# Fitting a minibinder to a PilZ domain-containing protein

The surface this binder covers, on a bacterial PilZ domain-containing protein, runs from a loop and a short strand across a helical region. It offers phenylalanine, isoleucine and leucine side chains, interspersed with polar and charged ones. The binder is a helical miniprotein of 65 residues.

Target sequence: MPAQTLRTTLARDAREPVLLDLPTITYAGQSLAIRLVLRLDEQRIWRGKLQFQAAEVDVPRETFEIFCGAREQDLWESVRSLREHHFRDLYRSLE

Starting binder sequence: SFFTERFREKFPPEVKRDPRLFRRAAQEVIEEGLRSPEAFRRNLDELIDFYREMRRRYGDLLDAQ

Computed backbone of the complex, before any changes:
């Protein structure tokens, strides 16, 4: 069986998102913290967006909800397909 | 491309004048293009280009709210 990193995530109501830390990356010589904001909406669609937190920045940058799927595993498959340069490109696109 | 075609369809003049309508339309296009893991892998690079183009052309609308 593959690792079961988030089996217990979100057997809860669609109204409460969860923030999950992803591995940090290096951007322009700085550490960039990355969070997945994960929720189940009222139509039972899993939705996720990325928040990026740079050092000494008060307000994180965030994407639109670029991950979605009828099953949570579909959302996670998309998240895990991202490579480090995709995260950097997404962060850069939010300036 | 998917995002270019959908951008033309979903962003008529009235949407381009209203930041709330603009952001909603952008979210809809993104969701349609990335609904499955296969679509996500296929369209990811084009999504990043779409974000970049939206910021370049319509940054004021994106930042208005």
């Amino acid at each position: 069986m593959p690792a079961q990193t988030l089996r217990t995530t979100l057997a809860r109501d669609a109204r409460e998102p969860v923030l999950l830390d992803l591995p940090t990356i290096t951007y322009a010589g700085q550490s960039l913290a990355i969070r997945l904001v994960l929720r189940l909406d009222e139509q039972r669609i899993w939705r996720g967006k990325l928040q990026f937190q740079a050092a000494e920045v008060d307000v994180p940058r965030e994407t639109f909800e670029i991950f979605c799927g009828a099953r949570e595993q579909d959302l996670w498959e998309s998240v895990r397909s991202l490579r480090e340069h995709h995260f950097r490109d997404l962060y850069r696109s939010l300036e | 491309s998917f995002f270019t075609e959908r951008f033309r369809e979903k962003f008529p003049p009235e949407v381009k004048r209203d930041p709330r309508l603009f952001r909603r339309a952008a979210q809809e296009v993104i969701e349609e293009g990335l609904r499955s893991p296969e679509a996500f892998r296929r369209n990811l690079d084009e999504l990043i280009d779409f974000y970049r183009e939206m910021r370049r052309r319509y940054g004021d609308l994106l930042d208005a709210q």

At the outset, the binder's second helix lies against target Phe64 and Ile66, while its third helix extends from target Glu77 past Leu82 and Leu90 to Leu94. Each design adds substitutions to the current lead, which is initially the starting binder. All structures and binding outcomes here are computed, and none has been tested by experiment.

## 1. F40M, R41M and R55M

What happens when F40M, R41M and R55M put three methionines into the binder's third helix? Predicted binding is greatly reduced. In the current lead, binder Phe40 rests against target Phe67, Ser78 and Leu82, binder Arg41 forms a salt bridge with target Glu77, and binder Arg55 only grazes the target's C-terminus. The new design cannot be placed reliably on the target. Losing the ring or the charge pair could be responsible, but their effects cannot be separated here.

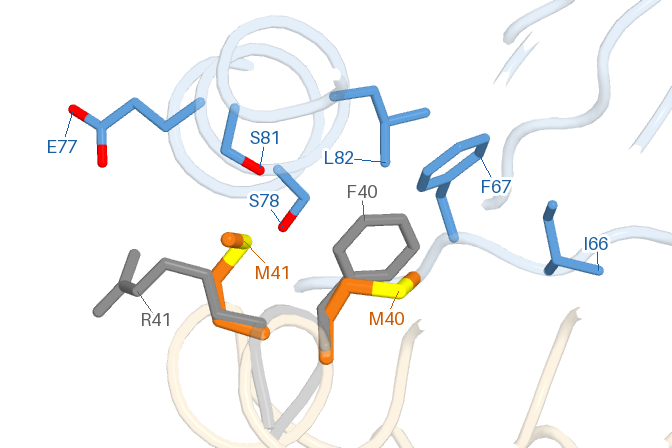
Binder substitutions F40M and R41M, with old side chains in gray, new ones in orange, and target residues including Phe67, Glu77 and Leu82 in blue. Each close-up shows one of several predicted models, with close polar atoms joined by dashes; some don't hold up in repeat predictions, and the text doesn't count them.

## 2. F40S

How does the binder respond to F40S alone? It comes out far behind in the prediction, with no dependable bound arrangement. Serine is small and polar, so it probably cannot fill the space that the binder's phenyl ring occupies against target Phe67 and Leu82.

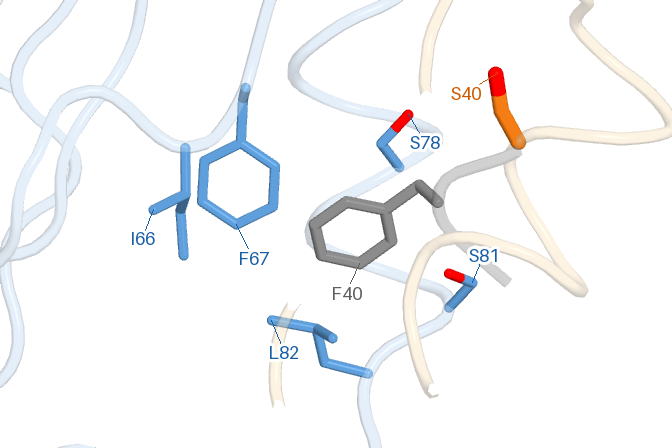
Binder substitution F40S near target Ile66, Phe67, Ser78 and Leu82.

## 3. Q27M and R52K

What does pairing Q27M with R52K do? The design is predicted to bind much worse. Binder Gln27 originally touches target Phe64, and binder Arg52 sits near another positive charge, target Arg92. Methionine removes a polar amide, while lysine keeps the charge. The new complex is too uncertain to read, and the old contacts do not explain so large a loss.

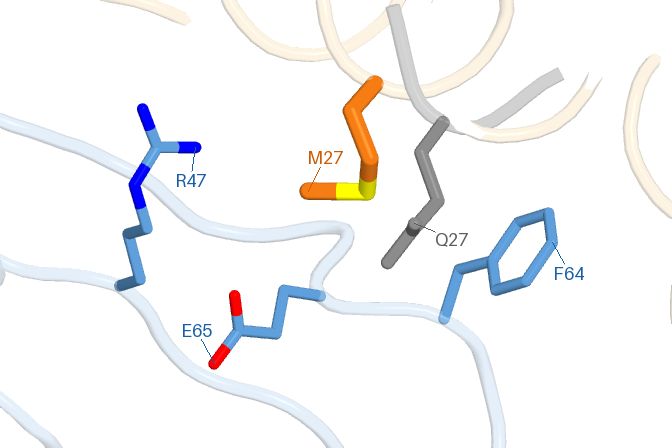
Binder substitution Q27M with target Arg47, Phe64 and Glu65.

## 4. I48Q

What follows from I48Q, in the middle of the binder's third helix? Predicted binding is sharply reduced. Binder Ile48 sits against target Asp89 and Leu90, and with glutamine there the binder has no well-defined placement. A likely reason is that an amide, costly to pull out of water, is a poorer partner for leucine than a branched hydrocarbon is.

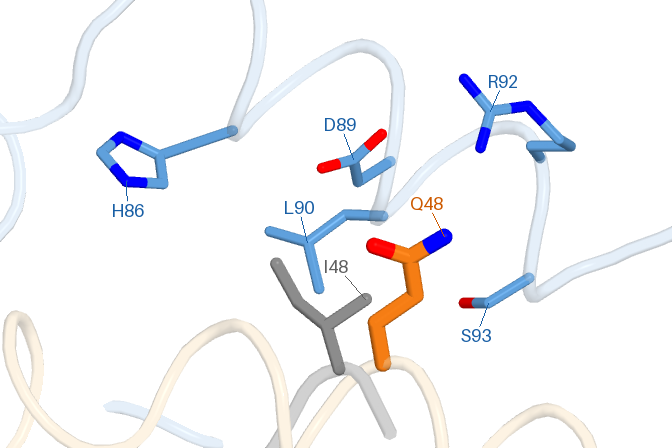
Binder substitution I48Q beside target His86, Asp89 and Leu90.

## 5. A26L, F40I and Y51W

How do A26L, F40I and Y51W fare together? They leave the design far behind in the prediction. In the current lead, binder Ala26 and Tyr51 both touch target Phe64, the tyrosine also hydrogen-bonding to its backbone, while binder Phe40 covers target Phe67. No trustworthy complex emerges after the change. All three replacements are hydrophobic, which suggests that shape matters too, although no single one can be blamed.

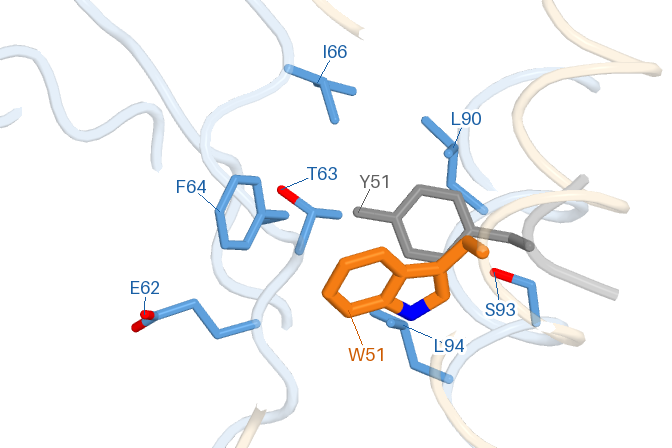
Binder substitution Y51W among target Thr63, Phe64, Leu90 and Leu94.

## 6. D18N, E31R and L34F

What is the effect of combining D18N, E31R and L34F? This design is predicted to bind far worse. Beforehand, binder Glu31 pairs with target Arg47, binder Leu34 touches target Ile66, and binder Asp18 has no lasting contact. Afterward, the binder's position is unresolved. Turning an attractive charge pair into a repulsive one is a plausible cause, though the other substitutions may contribute.

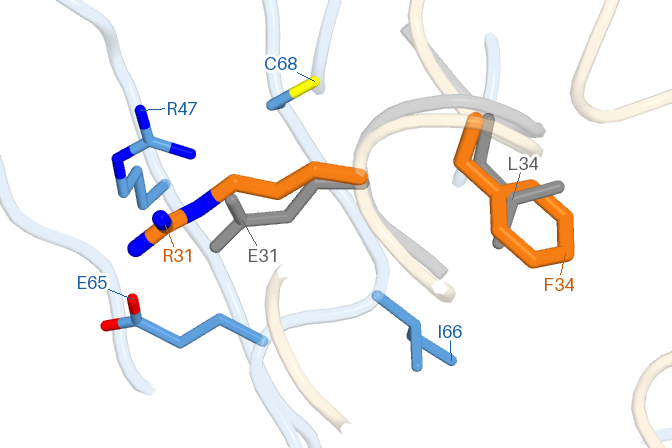
Binder substitutions E31R and L34F near target Arg47, Glu65, Ile66 and Cys68.

## 7. Y51H

What happens when Y51H exchanges one ring for another? Predicted binding is greatly improved, and this design becomes the current lead. Like the tyrosine, binder His51 touches target Thr63, Phe64 and Leu94 and hydrogen-bonds to the Phe64 backbone.

Elsewhere, binder Arg55 now meets target Glu95, binder Arg52 no longer sits close to target Arg92, and binder Ile30 loses touch with target Ile66. The smaller, more polar ring may let the helix settle more comfortably, but its own unchanged contacts do not account for the gain.

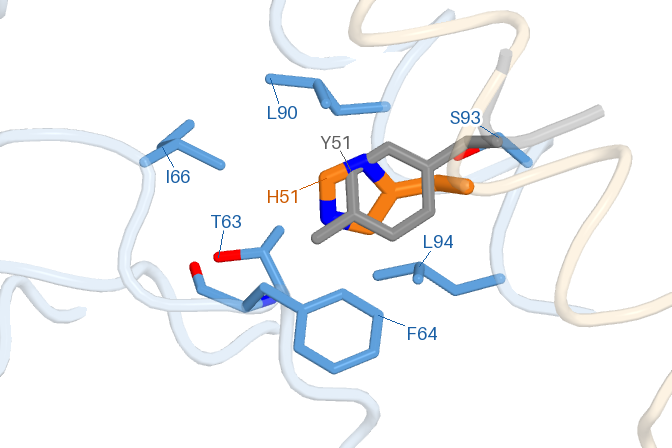
Binder substitution Y51H with target Thr63, Phe64 and Leu94.

## 8. E14G and D49E

Where do E14G, in a binder loop, and D49E, in the third helix, take the design? It comes out ahead in the prediction, and both substitutions are carried forward. Neither position makes a persistent target contact before or after. Binder Met54 now reaches target Phe64, and the like-charge approach of binder Glu31 to target Glu65 disappears, although that of binder Arg52 to target Arg92 returns. The benefit appears indirect and cannot be assigned to either substitution.

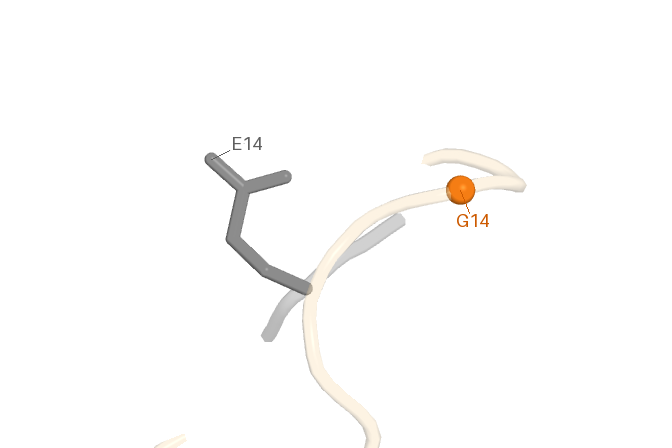
Binder substitution E14G, with the old binder laid onto the new pose and no target residue near enough to draw.

## 9. I30F

How does I30F, in the binder's second helix, compare with the current lead? It is predicted to bind much worse. Binder Ile30 touches target Phe64, and phenylalanine keeps that contact while adding target Ile66. The contacts alone do not explain the loss, though a rigid ring may fit awkwardly here. Touching more of the target need not mean fitting it better.

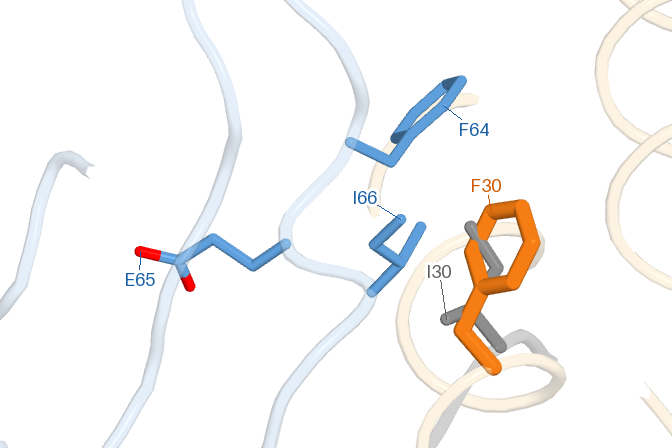
Binder substitution I30F beside target Phe64, Glu65 and Ile66.

## 10. Q27H, P37N and F40N

What comes of Q27H, P37N and F40N together? Predicted binding is greatly reduced. In the current lead, binder Gln27 hydrogen-bonds to the backbone of target Glu65, whereas histidine lies against target Arg47 instead. Neither asparagine keeps a steady hold, so the contacts of binder Pro37 with target Asp74 and Glu77 vanish, along with the hydrophobic packing of binder Phe40.

The salt bridge from binder Arg41 to target Glu77 also goes. New contacts, including a hydrogen bond from binder Asp45 to target His86, apparently do not compensate.

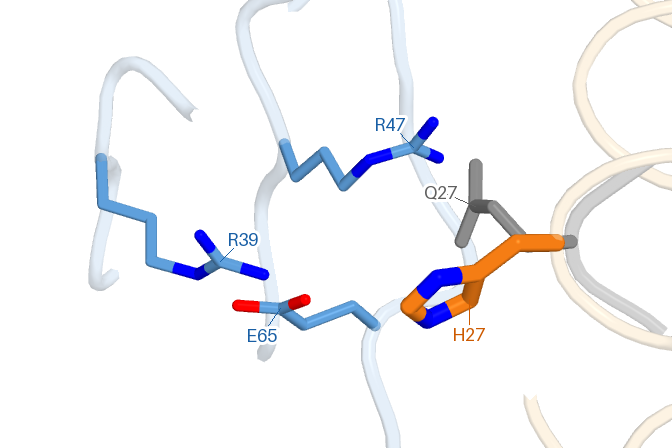
Binder substitution Q27H near target Arg39, Arg47 and Glu65, with the old binder laid onto the new pose.

## 11. V15A, E31D and M54L

What do V15A, E31D and M54L do as a set? The design is predicted to bind better and takes over as the current lead. Binder Asp31 keeps the salt bridge to target Arg47, binder Leu54 keeps methionine's contact with target Phe64, and binder position 15 still has no regular target partner. Binder Arg23 and Gln27 now touch target Phe64 as well. Shorter side chains may allow a snugger fit around that ring, but the credit belongs to the set.

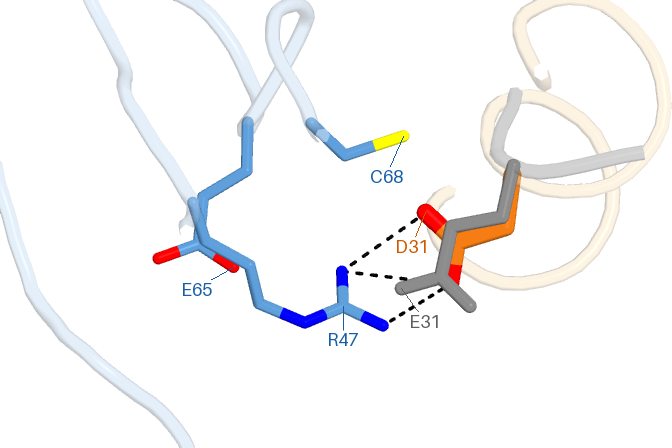
Binder substitution E31D with target Arg47, Glu65 and Cys68.

## 12. A26D and R55E

What happens when A26D and R55E introduce two acidic side chains? The design falls far behind in the prediction, and its bound position becomes uncertain. Binder Ala26 had rested on target Phe64, and binder Arg55 on target Glu95. Aspartate would put a charge against a hydrophobic ring, and glutamate would face another acid. Either mismatch could explain the result.

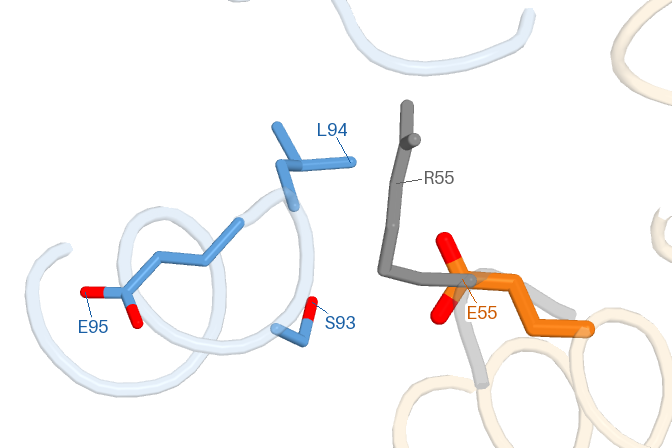
Binder substitution R55E near target Ser93, Leu94 and Glu95.

## 13. A26L

How does A26L behave on its own? Predicted binding is reduced. Leucine touches target Phe64 just as alanine does, but other contacts shift. Among the changes, binder Leu44, Leu47 and His51 lose target Leu82, Ile66 and Thr63, respectively, and binder Asp45 approaches the similarly charged target Asp89. The extra bulk probably nudges the binder out of position, outweighing a new hydrogen bond from binder His51 to the backbone of target Ser93.

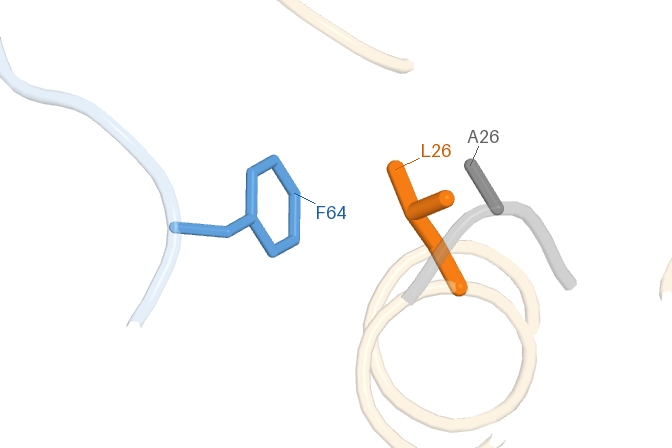
Binder substitution A26L beside target Phe64.

## 14. L44H

What does L44H bring to the binder's third helix? The design comes out behind in the prediction. Histidine retains leucine's contacts with target Leu82 and His86 and adds a hydrogen bond to the latter. That bond may not repay the cost of taking a polar ring out of water and setting it beside a leucine.

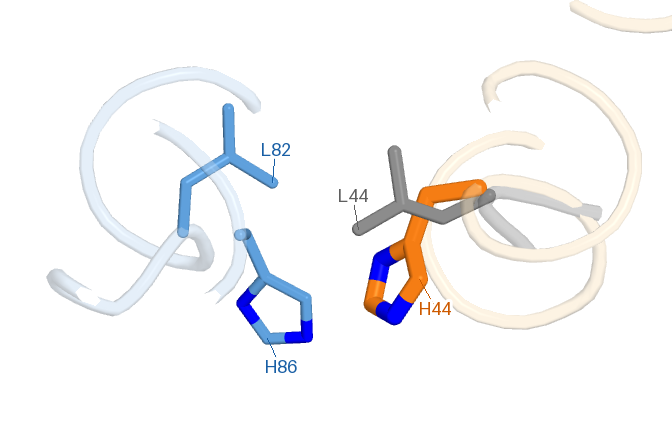
Binder substitution L44H with target Leu82 and His86.

## 15. F22K and R55H

How do F22K and R55H affect the design? It is predicted to bind far worse. Binder Phe22 only brushes target Phe64, and lysine makes no consistent contact. At binder position 55, histidine touches target Leu94 in place of Glu95, while binder Phe40 loses target Ile66. Giving up a positive charge near an acid may hurt, as may removing a ring that could support the binder's own fold.

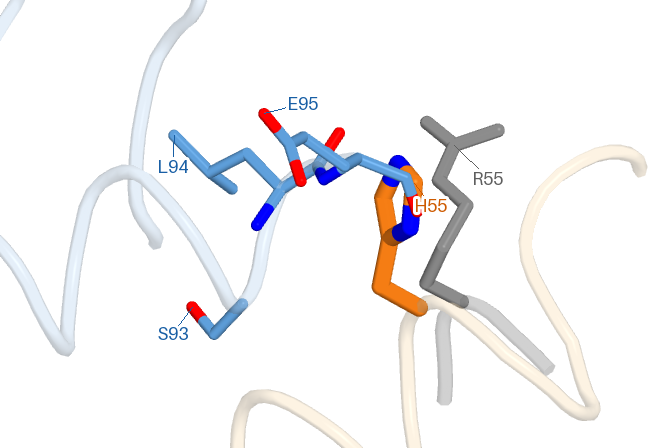
Binder substitution R55H beside target Ser93, Leu94 and Glu95.

## 16. L54Y

What is the result of L54Y? Predicted binding is strongly reduced. Binder Leu54 rests on target Phe64, but tyrosine finds no stable partner on the target, and binder Gln27 loses its contact with the same ring. Since methionine and leucine both reach target Phe64 from here, the site seems to suit an aliphatic chain better than a broad aromatic one.

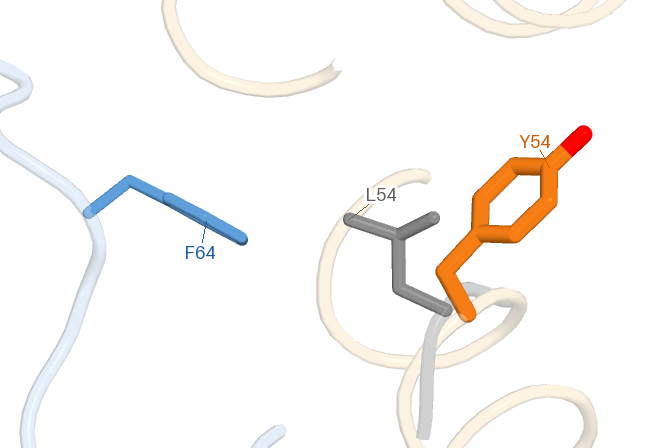
Binder substitution L54Y with target Phe64.

## What this target wants from a binder

The best design overall is design 11, which carries E14G, V15A, E31D, D49E, Y51H and M54L. It is predicted to bind far better than the starting binder, and its interface is modeled with confidence.

Final binder sequence: SFFTERFREKFPPGAKRDPRLFRRAAQEVIDEGLRSPEAFRRNLDELIEFHRELRRRYGDLLDAQ

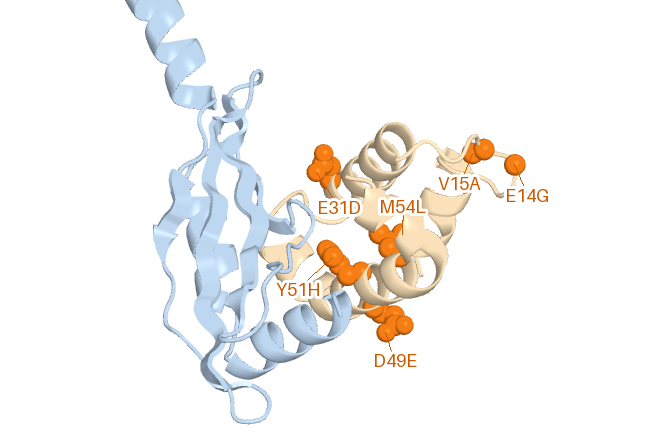
The whole final complex, with the target in pale blue, the binder in pale orange and side chains that differ from the start as orange spheres.

The predictions favor a close-fitting cradle for target Phe64, formed by binder Arg23, Ala26, Gln27, Ile30, His51, Leu54 and Leu62. They prefer a small side chain at binder position 26, aliphatic ones at 30 and 54, and histidine over tyrosine at 51, the only gain traced to a single substitution. Binder His51 and Gln27 also hydrogen-bond to the backbone of this target loop.

Across the neighboring surface, they favor hydrophobic side chains: binder Phe40 against target Ile66, Phe67 and Leu82, binder Leu44 against target Leu82 and His86, and binder Ile48 against target Leu90. Complementary charges also appear preferred, with an acid at binder position 31 for target Arg47 and arginines at binder positions 41 and 55 for target Glu77 and Glu95, although these positions change only alongside others.

The predictions argue against polar replacements at binder positions 40, 44 and 48, extra bulk at 26, aromatic rings at 30 and 54 and, less certainly, charge reversals at 31 and 55.